A Helical Minibinder Against a GNAT Family Acetyltransferase

We start with a 67-residue minibinder that rests its first and third helices against a GNAT family N-acetyltransferase from Alteromonadales. The structures and binding outcomes we discuss are computed estimates, and none has been measured.

The target sequence, possibly one domain of the protein: MNDYLLKENILDSQAVIRLRSSVGWDSLSEPTLTKALANSIFFASIWHQGQAVAMGRIVGDGHQYFYLQDMIVDPAYQKLGLCQRITEHLVSQVKSIAEPGAFFGLMAAANVAGVYQKYGFVERPAHMPGMVMPIT

The starting binder: QRPADELAARRELRRFLVRFLKTGDIEAMEREFDALEKKFRAEGLSEAFMRAVRQGRKDALEVLRAR

On the binder's first helix, Arg14 hydrogen-bonds to the backbone of target Ser40 and Ile41, while Leu17, Val18 and Leu21 lie against a patch formed by target Asn9, Ile10, Leu11 and Phe43. On the third helix, Asp59 and Glu62 pair with target Lys7, and Val63 rests on target Trp47. Each mutant is made from the best design so far, which we call the template, and is compared with it.

We begin with L7A, in the first helix, where the leucine lies against target Gly62. For this variant, we'd expect binding on par with the template's. The alanine makes no lasting contact, so the leucine's touch on the glycine probably contributes little. We keep the template.

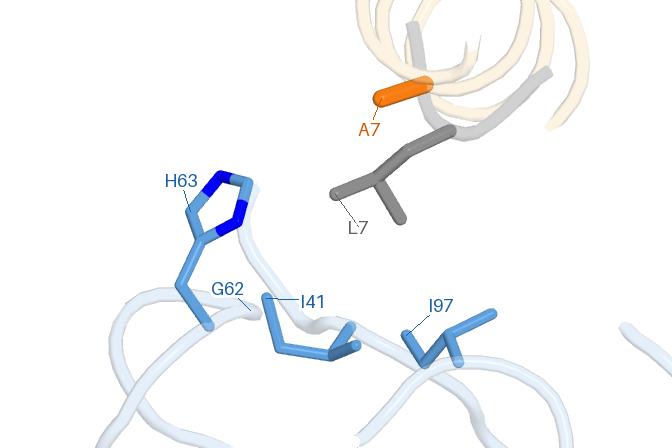
L7A near target Ile41, Gly62, His63 and Ile97, with the old side chain gray, the new one orange and target residues blue. Dashes in these pictures mark polar contacts in a single prediction; the text follows the consensus of the predictions, so the two can differ.

Next is L17M/R67Y. Leu17 sits against target Asn9 and Ile10, and Arg67, at the binder's C-terminus, forms a salt bridge with target Asp12. When the pair is introduced, predicted binding declines sharply. The mutant cannot be placed on the target with confidence. Tyrosine lacks arginine's charge and methionine is more flexible than leucine, but we can't divide the blame, and neither is kept.

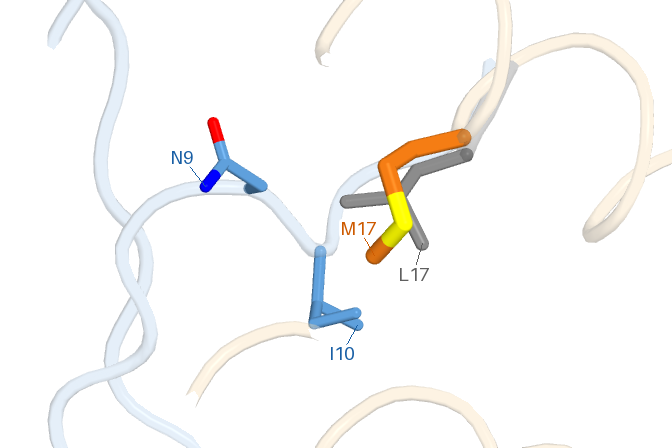
L17M beside target Asn9 and Ile10.

D5S changes a first-helix aspartate that has no regular contact with the target. It leaves the modelled hold as it was. The serine stays clear of the target too, and although a few contacts shift elsewhere, the template stands.

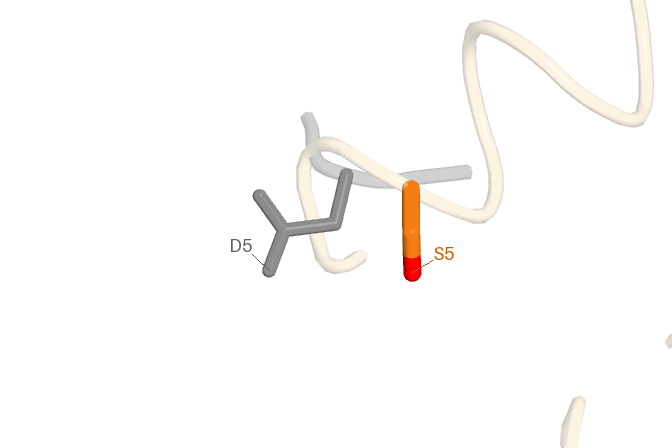
D5S, with no target residue close enough to be drawn.

Now R15W, where the first-helix arginine leans on target Ala38 and hydrogen-bonds to Asn39. This binder is predicted to be comparable to the template. The tryptophan spreads over target Thr34, Lys35 and Ala38, while binder Lys22 loses its salt bridge to target Glu30. Added packing may offset the lost polar contacts. Arginine stays.

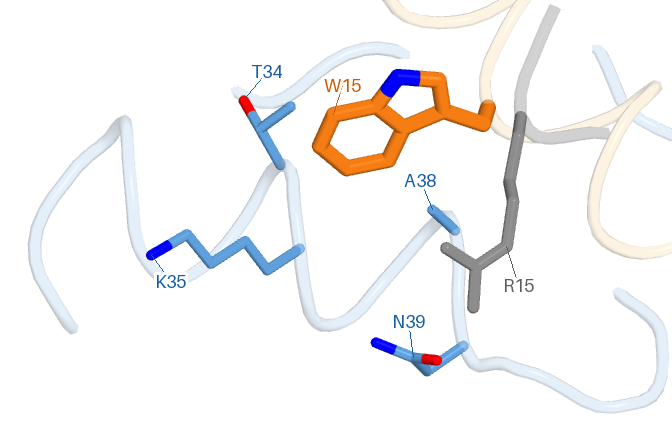
R15W with target Thr34, Lys35, Ala38 and Asn39.

R2V is in the binder's N-terminal tail, where the arginine has no settled partner. The replacement is expected to raise affinity. Val2 nestles against target Ser96 and Ile97, and its backbone hydrogen-bonds to that of Ser96. Binder Arg14 also gains a bond to the backbone of target Ala38, though Lys22 lets go of target Glu30. A compact, branched side chain favors an extended backbone and plausibly helps the tail lie down here. This mutant becomes the template.

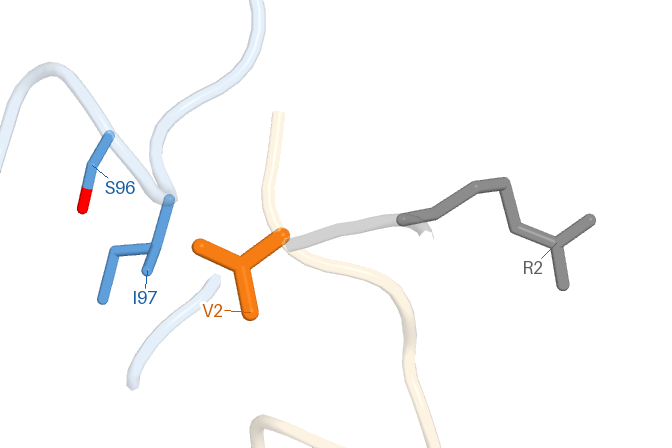
R2V near target Ser96 and Ile97, with the old binder laid onto the new pose.

Then comes Q1H/L7V/R14K/V18K. Gln1 grazes the target from Ser96 to Glu99, and Leu7 now rests on target Ile97. Arg14 bonds to the backbone of target Ala38, Ser40 and Ile41, and Val18 sits on target Leu37, Ala38 and Phe43. Here we'd expect much weaker binding than the template's. No reliable pose emerges. Lysine cannot reproduce arginine's broad array of hydrogen-bond donors, and at position 18 it puts a charge on a greasy surface. Both are plausible causes, neither is isolated, and we drop the whole set.

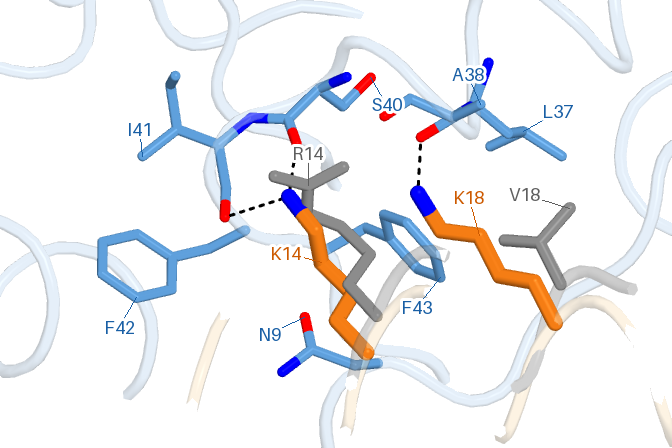
R14K and V18K among target Asn9, Leu37, Ala38, Ser40, Ile41, Phe42 and Phe43.

R67I changes only the terminal arginine, the partner of target Asp12. With it in the template, computed binding falls steeply. The isoleucine finds nothing to hold, and binder Arg14 slips off target Asn9. The salt bridge seems to matter in this template, and its loss could also account for the result with L17M/R67Y. We retain Arg67.

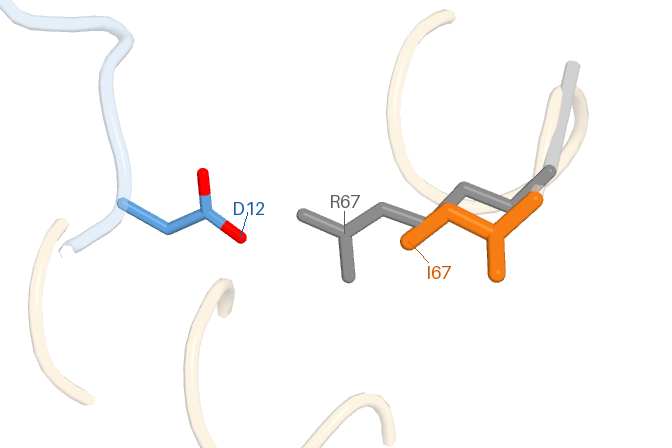
R67I and target Asp12.

R15E reverses the charge of the residue that touches target Ala38 and Asn39. It leaves the predicted hold looser. The glutamate still reaches Ala38 but makes no hydrogen bonds, and binder Val2, Arg14 and Val18 each give up some packing, despite new contacts elsewhere. Since tryptophan is tolerated without the Asn39 bond, the negative charge is the likelier problem. The template is unchanged.

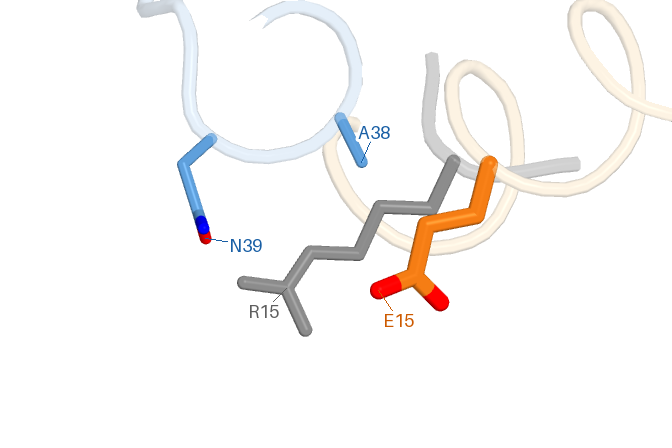
R15E next to target Ala38 and Asn39.

Q1K takes us back to the tip of the tail, where glutamine skims target Ser96 through Glu99. This binder comes out as a stronger predicted hit than the template. The lysine only brushes target Ser96 and Ala98, so the contacts don't explain the gain. We carry Lys1 forward.

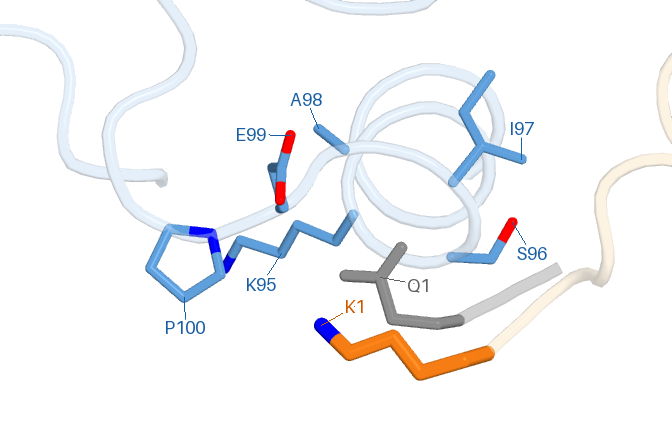
Q1K alongside the target stretch from Lys95 to Pro100.

R15K swaps one positive side chain for another beside target Ala38 and Asn39. It is expected to leave affinity intact. The lysine hardly reaches either residue, which again suggests that the Asn39 hydrogen bond is dispensable. The template keeps its arginine.

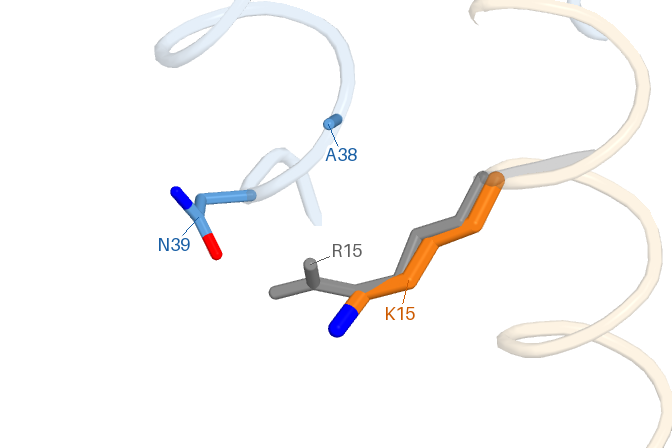
R15K near target Ala38 and Asn39.

In D5S/A52R, neither the first-helix aspartate nor the third-helix alanine starts with a stable contact. For this mutant, we'd expect stronger binding than the template's. Ser5 remains free, but Arg52 forms a salt bridge with target Glu8 and a hydrogen bond with Gln93. Binder Val63 also picks up target Ile10, while Leu17 leaves Asn9. D5S alone made no difference in an earlier template, so the likely source is the arginine, long enough to reach an acid that alanine cannot. Both replacements enter the template.

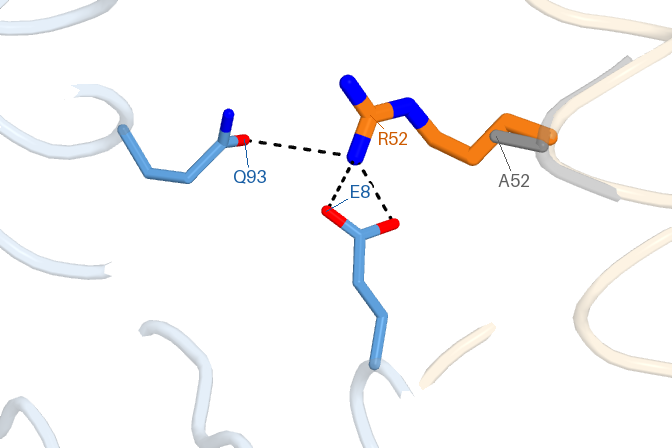
A52R with target Glu8 and Gln93.

E62W replaces a third-helix glutamate that pairs with target Lys7. When it is introduced, modelled binding declines. The tryptophan lies against target Lys7 and Trp47, but that packing apparently doesn't repay the lost salt bridge. Glu62 stays.

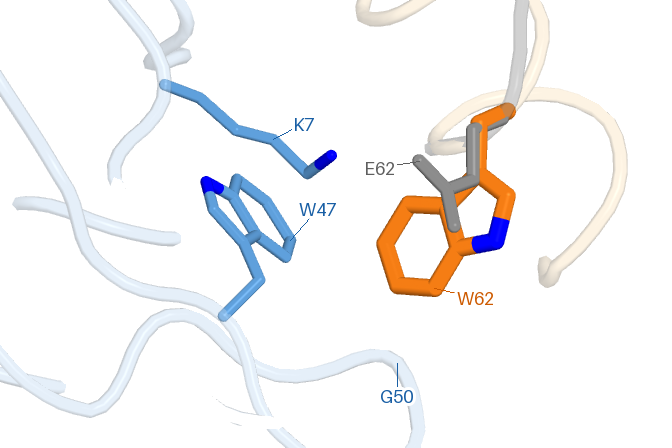
E62W by target Lys7, Trp47 and Gly50.

Consider F16A/L21A/E32H/A60L. Phe16 in the first helix and Glu32 in the second don't engage the target. Leu21, just past the first helix, covers target Ile10 and Leu11, and Ala60 in the third helix grazes Ile10. Together the replacements leave the predicted hold tighter. Ala16 and His32 remain off the interface, Leu60 still only grazes Ile10, and Ala21 sits against target Asp12. Binder Lys22 now meets Asp12 and regains its salt bridge to target Glu30, and Leu17 returns to target Asn9. A smaller residue at 21 may let the loop settle closer, but we can't credit any one change. All four are carried forward.

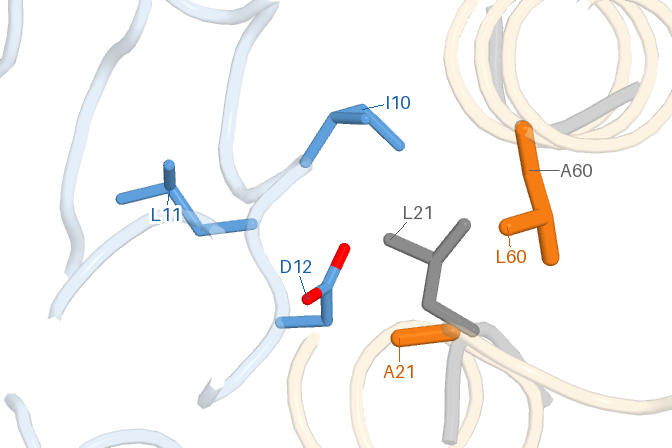
L21A and A60L near target Ile10, Leu11 and Asp12.

We see R15K again in this new template, where the arginine still contacts target Ala38 and Asn39. The mutant is a comparable hit, by prediction. Lysine rests on Ala38 without bonding to Asn39, evidently at little cost, and the template stands.

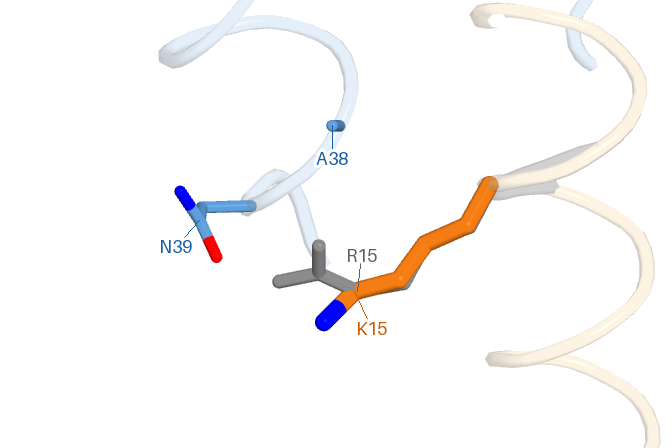
R15K in the updated template, beside target Ala38 and Asn39.

R15K/A48S combines that replacement at the Ala38 and Asn39 contact with one at a third-helix alanine lying clear of the target. The pair is expected to preserve affinity. Lys15 makes only glancing contact and Ser48 finds no partner, consistent with both positions being permissive. Neither is adopted.

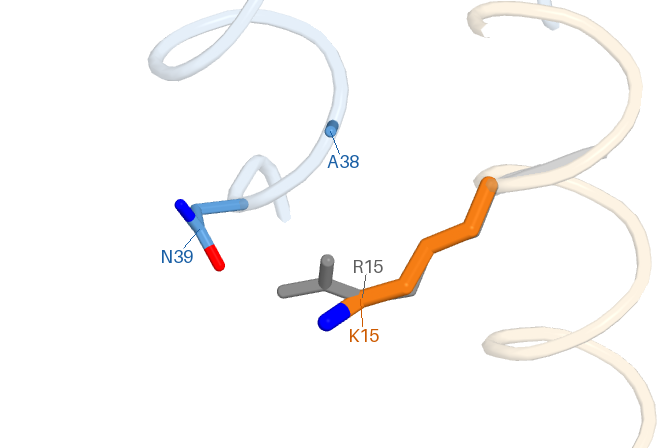
R15K from the R15K/A48S mutant, with target Ala38 and Asn39.

K1F/R52N alters two positive residues. In the current template, Lys1 hydrogen-bonds to the backbone of target Lys95 and Ala98, and Arg52 pairs with target Glu8. We'd expect this variant to bind more weakly than the template. Phe1 just brushes target Ser96, Asn52 makes no lasting contact, and binder Val2 loses its backbone bond to Ser96. Either the loosened tail or the missing salt bridge could be responsible, and we keep both original residues.

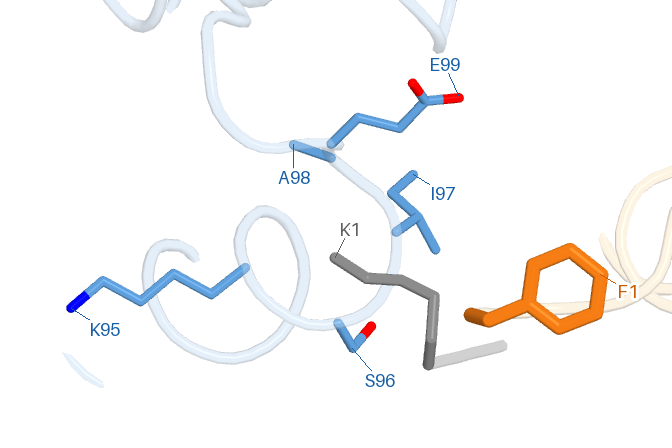
K1F near the target stretch from Lys95 to Glu99.

L45Q falls in the loop before the third helix, where the leucine has no regular target contact. With it introduced, predicted binding holds steady. The glutamine doesn't engage the target either, which probably explains the indifference. We leave the template alone.

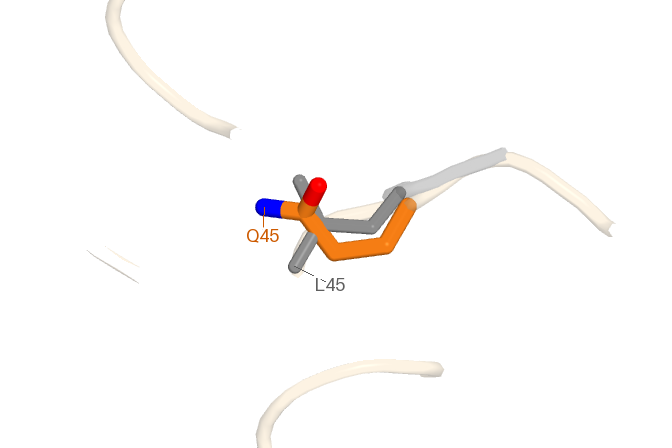
L45Q, with no target residue near enough to be shown.

Now take R15N/D59E/A66L/R67A. Arg15 contacts target Ala38 and Asn39, while Asp59 lies against target Lys7 and Ile10 and forms a salt bridge with the lysine. Ala66, late in the third helix, skims target Gly50, and Arg67 now only grazes target Gln14. This set leaves the computed hold far looser. Asn15 scarcely touches Ala38, Leu66 rests on Gly50, and Ala67 is free. Glu59 keeps its charge and still touches Lys7, yet loses both the salt bridge and Ile10. Binder Lys22 trades target Glu30 for a hydrogen bond to Gln14. The longer acid may fit poorly, but any of these replacements could contribute, and none is kept.

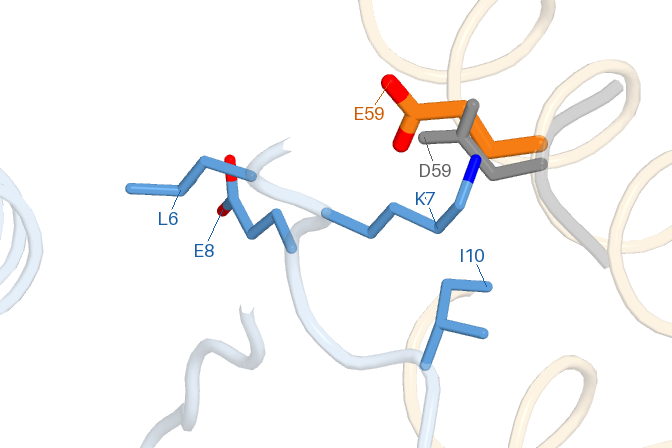
D59E with target Leu6, Lys7, Glu8 and Ile10.

Our best design is therefore the template carrying Q1K/R2V/D5S/F16A/L21A/E32H/A52R/A60L. It is predicted to bind far better than the starting design, with a confidently modelled interface.

Its sequence: KVPASELAARRELRRALVRFAKTGDIEAMERHFDALEKKFRAEGLSEAFMRRVRQGRKDLLEVLRAR

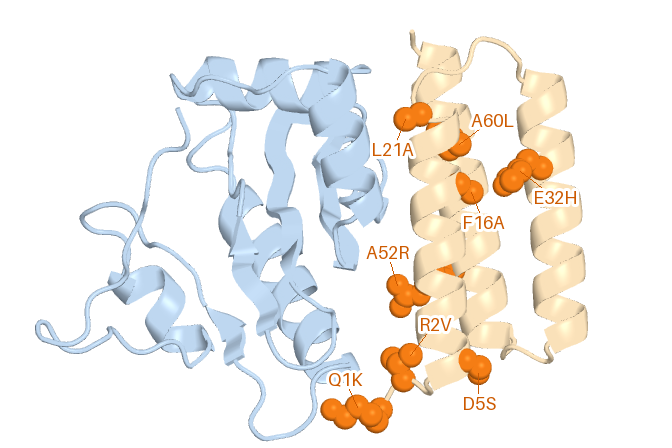
The whole final complex, with the target pale blue, the binder pale orange and side chains that differ from the start as orange spheres.

So what does this target want? At the center, the predictions favor designs with an arginine at binder position 14, bonding to the backbone of target Ala38, Ser40 and Ile41. Around it, nonpolar Leu17, Val18 and Val63 cover target Ile10, Leu37, Phe43 and Trp47. These residues persist throughout, though none is tested alone.

Along the target's Lys7 and Glu8, the predictions favor complementary charges: aspartate at binder position 59 and glutamate at 62 for the lysine, and arginine at 52 for the glutamate. In the tail, they favor Lys1 and a compact Val2 lying along target Lys95 to Ala98. The best design also pairs a small Ala21 with a Lys22 that reaches target Glu30. Arginine at 67 is worth keeping, since every mutant lacking it fares much worse, even though its salt bridge to target Asp12 does not persist in the final model.

Position 15 accepts arginine, lysine or tryptophan, and the replacements tried at 5, 45 and 48 appear to matter little. What the predictions discourage is an acid at 15, trading the salt bridge at 62 or 67 for a hydrophobic side chain, and, more tentatively, putting lysines into the central contacts at 14 and 18.